# Nanobody Mutations at the Surface of a DUF2283 Domain-Containing Protein

The target is a DUF2283 domain-containing protein.

Target sequence: MKLHVVYNKDGDIVAAARVDTTAPVRIRPNADEQAGHRAADVYVPAEYHHYDLAGVCQNLKVDVKSKSPDLKPKD

Starting nanobody, numbered sequentially along the chain: EVQLVESGGGLVQPGGSLRLSCAASGSLSNVYSMAWYRQAPGKGRELVAGISRGGSTNYADSVKGRFTISRDNAKNTLYLQMNSLRPEDTAVYYCAFMLYNPVIELVRFYWGQGTLVTVSS

Every structure and outcome below comes from computation, not laboratory measurement.

## 1. Positions 33 and 107

With leucine in place of Ser33 in CDR1 and glycine in place of Val107 in CDR3, the nanobody is expected to be a much weaker binder than the starting design, which remains the reference. Ser33 donates or accepts a hydrogen bond at the target's Gln58, while Val107 pairs its backbone with target Ala16 and rests against Leu53 and Cys57. Leucine's side chain cannot hydrogen-bond and glycine offers nothing to pack, but the variant has no reliable modelled arrangement, and either mutation could be responsible.

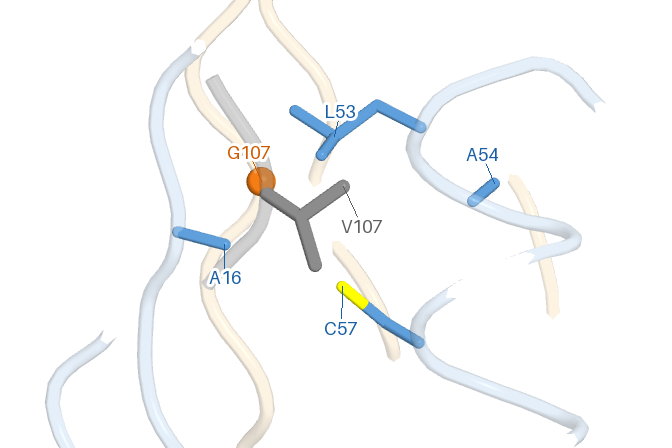
Glycine in place of Val107 near target Ala16, Leu53 and Cys57, with the old side chain gray, the new residue orange and target residues blue. Only one of the repeated predictions is pictured each time, with dashes for its possible hydrogen bonds; a bond that most other predictions lack is treated as absent in the text.

## 2. Position 107

Tyrosine in place of Val107 brings a large predicted loss and is discarded. The nanobody can no longer be placed on the target with confidence. Valine suits an extended backbone and fits against the target's helical Leu53 and Cys57, where a bulky ring probably has too little room.

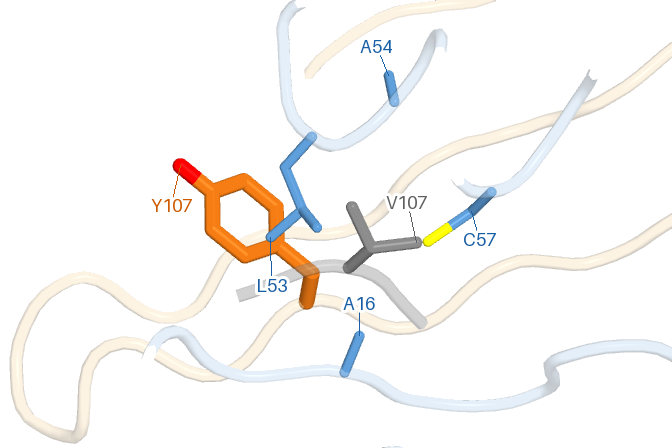
Tyrosine in place of Val107, with target Ala16, Leu53, Ala54 and Cys57.

## 3. Positions 32 and 106

Glutamate in place of Tyr32 in CDR1, together with serine in place of Leu106 in CDR3, is predicted to impair binding severely, so the reference stands. Tyr32 lies against target Ala54 and Gln58, and Leu106 covers the nonpolar Ile27 and Pro29. Both mutations trade packing surface for polarity, although no dependable complex emerges to show which matters more.

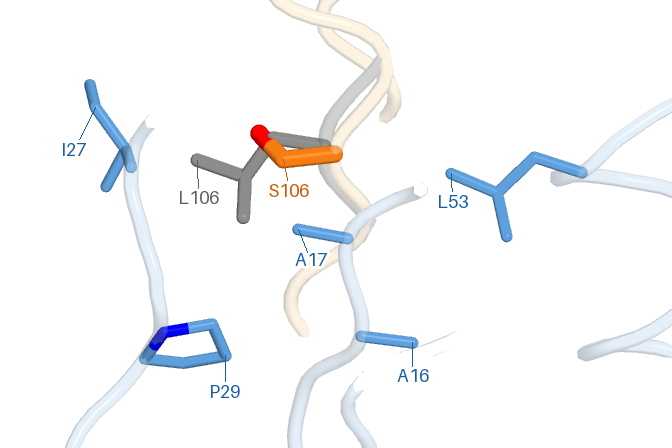
Serine in place of Leu106, near target Ile27 and Pro29.

## 4. Position 109

Isoleucine in place of Phe109 in CDR3 gives a better predicted binder, which becomes the reference. Like phenylalanine, it touches target Ile13 and Val14 and pairs its backbone with Val14, though it gives up contact with Cys57. The nanobody's framework residue Trp111 now meets target Asp12 and hydrogen-bonds to the backbone of Ile13. The smaller, strand-favoring side chain may let this stretch settle closer to the target.

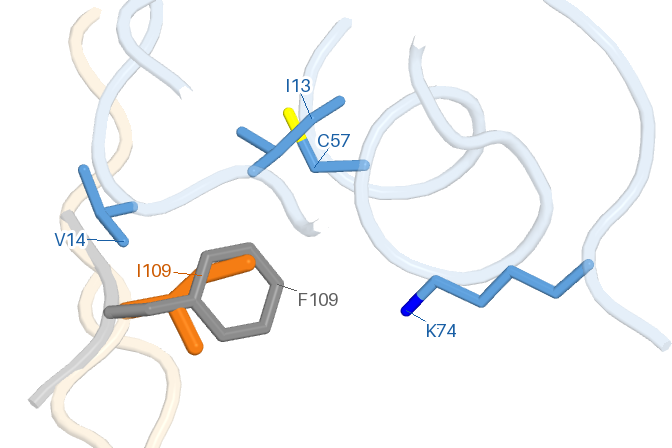
Isoleucine in place of Phe109, with target Ile13, Val14, Cys57 and Lys74.

## 5. Positions 32 and 100

Glutamine in place of Tyr32 and phenylalanine in place of Tyr100, in CDR3, leave predicted binding essentially unchanged and are not adopted. Gln32 keeps contact with target Ala54 but not Gln58. Phe100 covers target Leu53 and Ala54 just as tyrosine does, suggesting that the ring matters more than its hydroxyl.

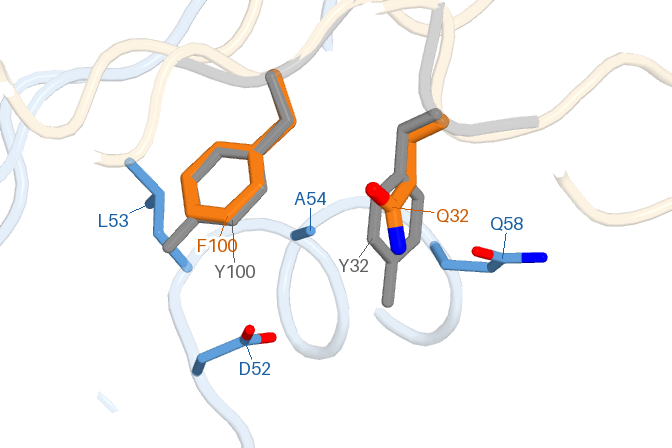
Phenylalanine in place of Tyr100 and glutamine in place of Tyr32, with target Leu53, Ala54 and Gln58.

## 6. Position 100

The modelled interaction gets weaker with arginine in place of Tyr100, and tyrosine stays. Arginine forms a salt bridge with target Asp52 but abandons Leu53 and Ala54. Elsewhere, the nanobody's Glu105 loses its salt bridge to target Arg18 and its hydrogen bond to Thr21, and Trp111 stops packing against target Asp12. The new charge pair apparently cannot repay these losses.

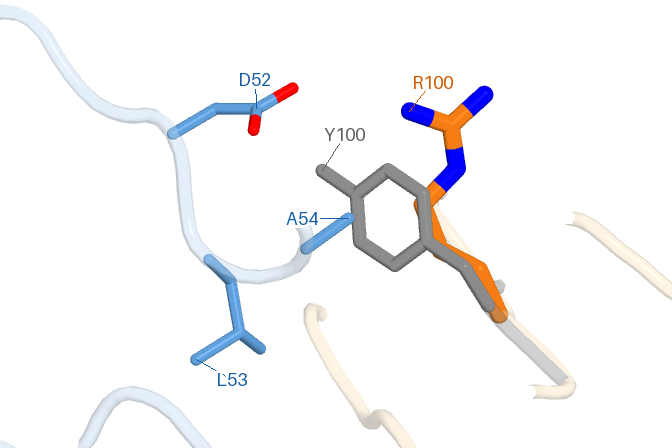
Arginine in place of Tyr100, with target Asp52, Leu53 and Ala54.

## 7. Position 109

Tryptophan in place of Ile109 is a predicted loss, leaving the reference unchanged. It retains backbone pairing and packing with target Val14, and exchanges packing on Ile13 for a hydrogen bond to that residue's backbone. However, the nanobody's Trp111 loses its hold on target Asp12 and Ile13, and framework Tyr37 loses its hydrogen bond to target Lys74. The large ring seems to displace its neighbors.

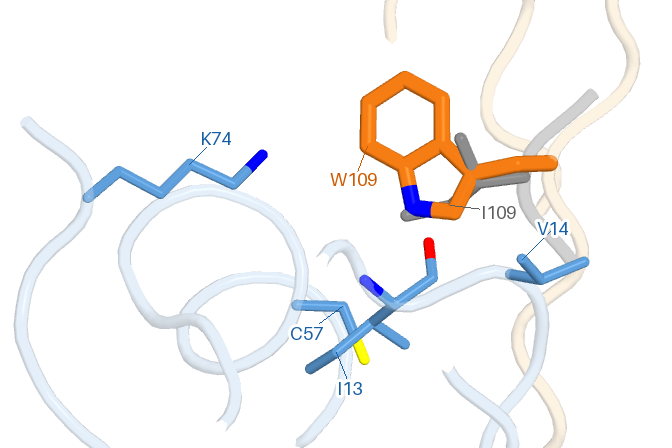
Tryptophan in place of Ile109, with target Ile13, Val14 and Lys74.

## 8. Positions 34 and 108

Glutamine in place of Met34 in CDR1 and tyrosine in place of Arg108 in CDR3 are predicted to improve binding, and both enter the reference. Arg108 only grazes target Val14 and Ala15, whereas tyrosine lies against Ala15 and Pro29, a nonpolar surface well suited to a flat ring. Residue 34 makes no lasting target contact in either form. The contacts thus point toward Tyr108, but this step cannot separate the two mutations.

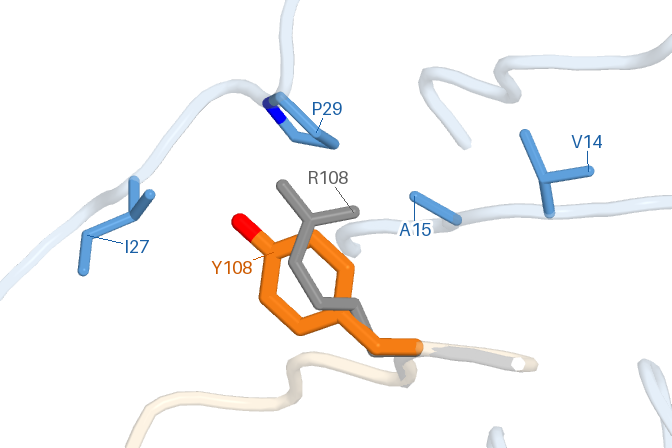
Tyrosine in place of Arg108, with target Val14, Ala15 and Pro29.

## 9. Positions 29 and 98

With isoleucine in place of Ser29 in CDR1 and leucine in place of Met98 in CDR3, the modelled interaction gets stronger, and this pair is carried forward. Residue 29 has no persistent contact with the target before or after. Leu98 keeps methionine's contacts with target Ala54, Cys57 and Gln58, while the nanobody's Ile109 now reaches Cys57. Snugger packing against the helix is plausible, though an indirect contribution from Ile29 remains possible.

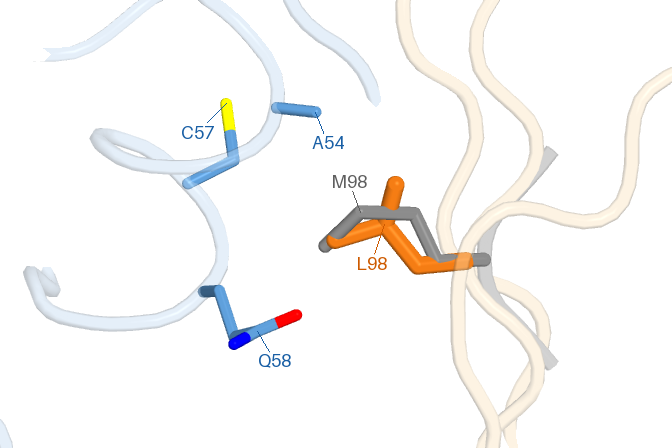
Leucine in place of Met98, with target Ala54, Cys57 and Gln58.

## 10. Positions 105 and 106

Tryptophan in place of Glu105 and phenylalanine in place of Leu106, both in CDR3, make a far poorer predicted binder and are dropped. Glu105 engages target Arg18 through backbone pairing, packing and a salt bridge, and hydrogen-bonds to Thr21. Tryptophan removes the complementary charge, while phenylalanine may crowd target Ile27 and Pro29. The variant's placement is too uncertain to confirm either explanation.

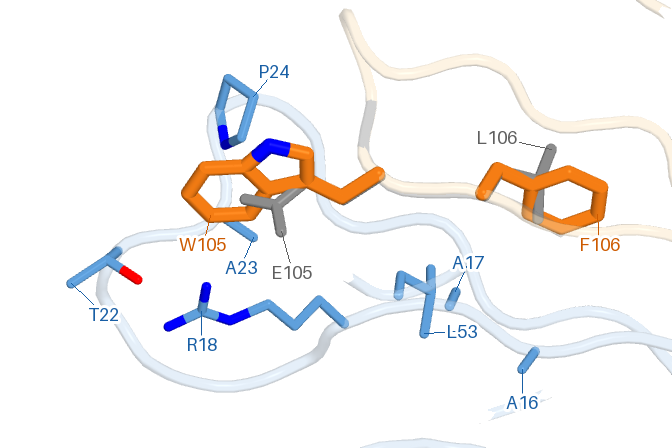
Tryptophan in place of Glu105 and phenylalanine in place of Leu106, near target Ala16, Arg18, Ala23 and Leu53.

## 11. Position 100

A nanobody with tryptophan in place of Tyr100 is expected to be a weaker binder, so the reference holds. Tyrosine by now touches target Asp52, Leu53 and Ala54, and tryptophan keeps all but Leu53. Aromatic character alone appears insufficient, and the ring's shape probably matters too.

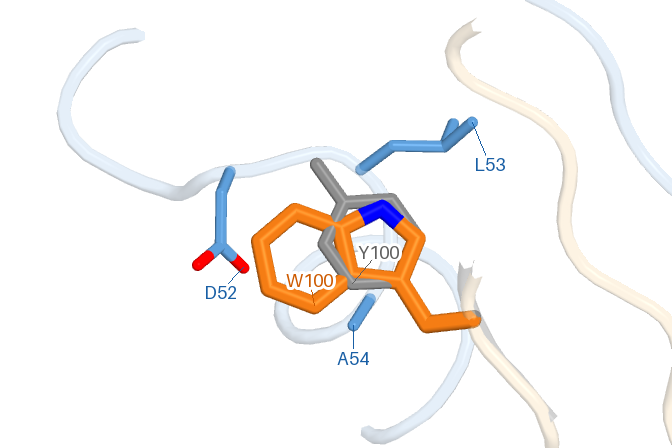
Tryptophan in place of Tyr100, with target Asp52, Leu53 and Ala54.

## 12. Position 98

Tyrosine in place of Leu98 produces a large predicted loss and is set aside. It touches target Gln58 but no longer Ala54 or Cys57. The nanobody's Tyr32, Ser33 and Val107 also lose their links to target Ala54, Gln58 and Cys57, respectively, although Val107 gains packing on Ala16. A site that accommodates methionine and leucine seems too tight for this ring.

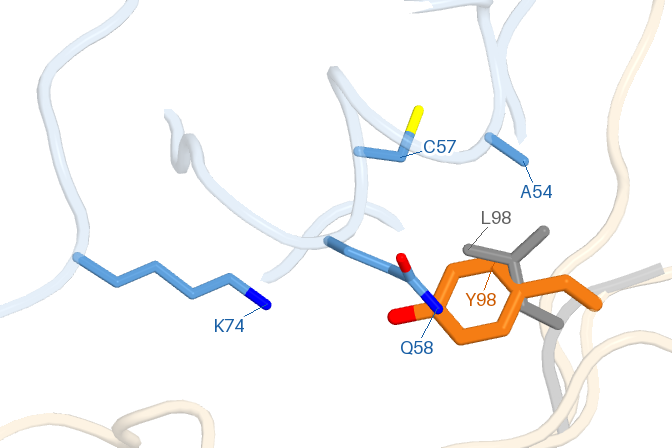
Tyrosine in place of Leu98, with target Ala54, Cys57 and Gln58.

## 13. Position 32

Serine in place of Tyr32 is predicted to impair binding, and tyrosine is retained. Serine has no sustained target contact, so the packing on Ala54 goes. The nanobody's Ser33 also loses its hydrogen bond to target Gln58, while Tyr37 gains one to that residue's backbone. Since glutamine reaches Ala54 in step 5, sufficient length may matter more here than a ring.

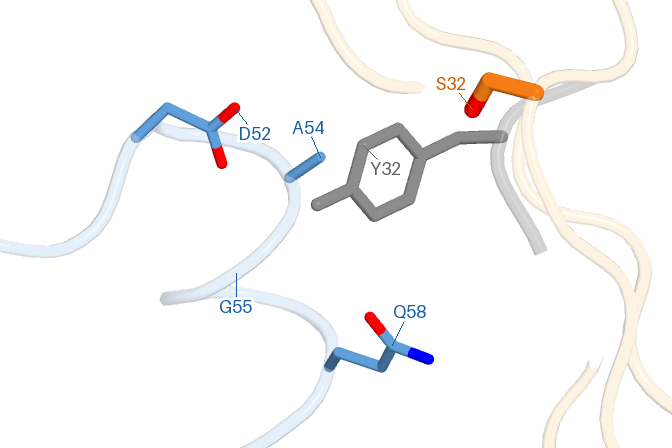
Serine in place of Tyr32, with target Ala54, Gly55 and Gln58.

## 14. Positions 105 and 109

The modelled interaction gets much weaker with asparagine in place of Glu105 and tyrosine in place of Ile109, and neither is kept. No credible binding arrangement is found. Asparagine cannot form a salt bridge with target Arg18, and tyrosine returns a ring to the site beside target Ile13, Val14 and Cys57, where isoleucine fares better than phenylalanine or tryptophan. Either could contribute.

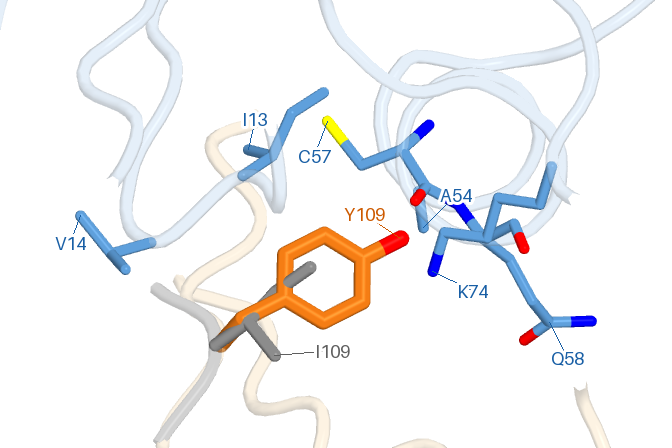
Tyrosine in place of Ile109, with the variant superimposed on the earlier design's pose, near target Ile13, Val14 and Cys57.

## 15. Position 100

Methionine in place of Tyr100 yields a much poorer predicted binder, and the reference is unchanged. It touches target Ala54 but misses Asp52 and Leu53. Arginine and tryptophan also lose Leu53, whereas phenylalanine keeps it, suggesting that a six-membered ring fits best. The contacts do not fully explain why methionine costs so much more.

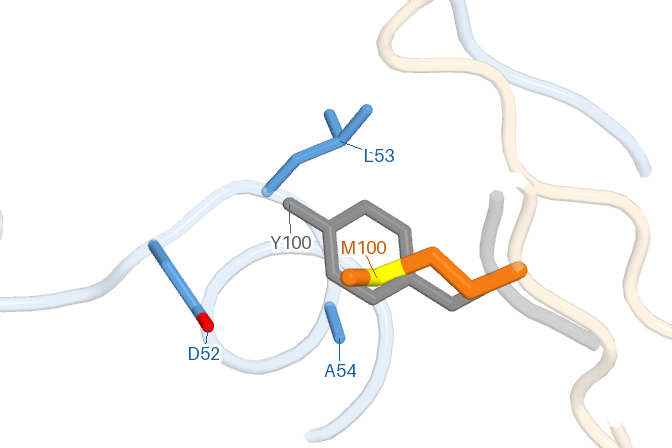
Methionine in place of Tyr100, with target Asp52, Leu53 and Ala54.

## 16. Positions 108 and 109

Arginine in place of Tyr108 and lysine in place of Ile109 cause a large predicted loss and are rejected. Arg108 merely brushes target Val14, Ala15 and Pro29. Lys109 preserves the contacts with target Val14 but leaves Ile13 and Cys57, and sits near the like charge of Lys74. The nanobody also loses the links from Tyr37 to target Lys74, from Arg45 to Asp12 and from Tyr100 to Asp52. Reduced packing and repulsion probably both contribute.

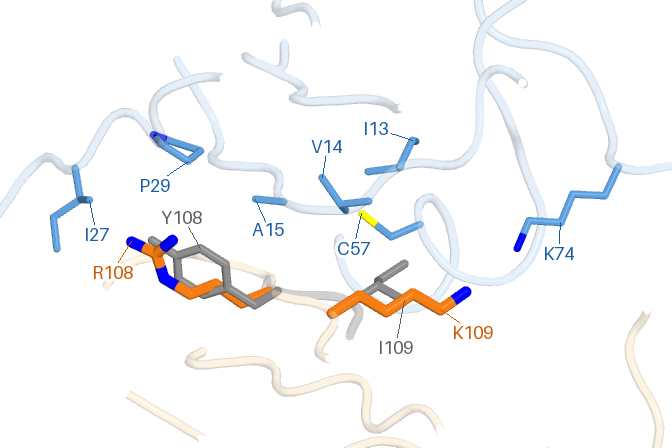
Lysine in place of Ile109 and arginine in place of Tyr108, with target Val14, Ala15, Pro29 and Lys74.

## The resulting design and what the target favors

The best design is the reference from step 9, carrying Ile29, Gln34, Leu98, Tyr108 and Ile109. It has a confidently modelled interface and is expected to be a much stronger binder than the starting nanobody.

Final sequence: EVQLVESGGGLVQPGGSLRLSCAASGSLINVYSQAWYRQAPGKGRELVAGISRGGSTNYADSVKGRFTISRDNAKNTLYLQMNSLRPEDTAVYYCAFLLYNPVIELVYIYWGQGTLVTVSS

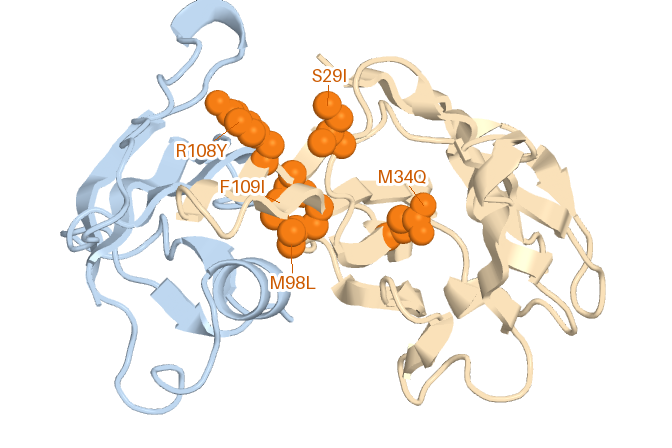
The final complex, with the target pale blue, the nanobody pale orange and side chains that differ from the start shown as orange spheres.

The predictions favor a CDR3 that runs along the target's strand, with nanobody residues 105, 107 and 109 pairing backbones with target Arg18, Ala16 and Val14. Compact aliphatic side chains, Leu98, Val107 and Ile109, suit the surface around target Cys57. Tyrosine, or probably phenylalanine, suits position 100 over target Leu53 and Ala54, while Ile104, Leu106 and Tyr108 cover the nonpolar patch of target Ala15, Val25, Ile27 and Pro29.

Position 32 appears to need enough reach to meet target Ala54. The polar pairings of nanobody Glu105 with target Arg18 and Ser33 with Gln58 seem worth preserving, although neither residue is mutated alone. The predictions argue against large rings at 98, 107 and 109, against arginine, tryptophan or methionine at 100, and, more tentatively, against a positive charge at 109, near target Lys74.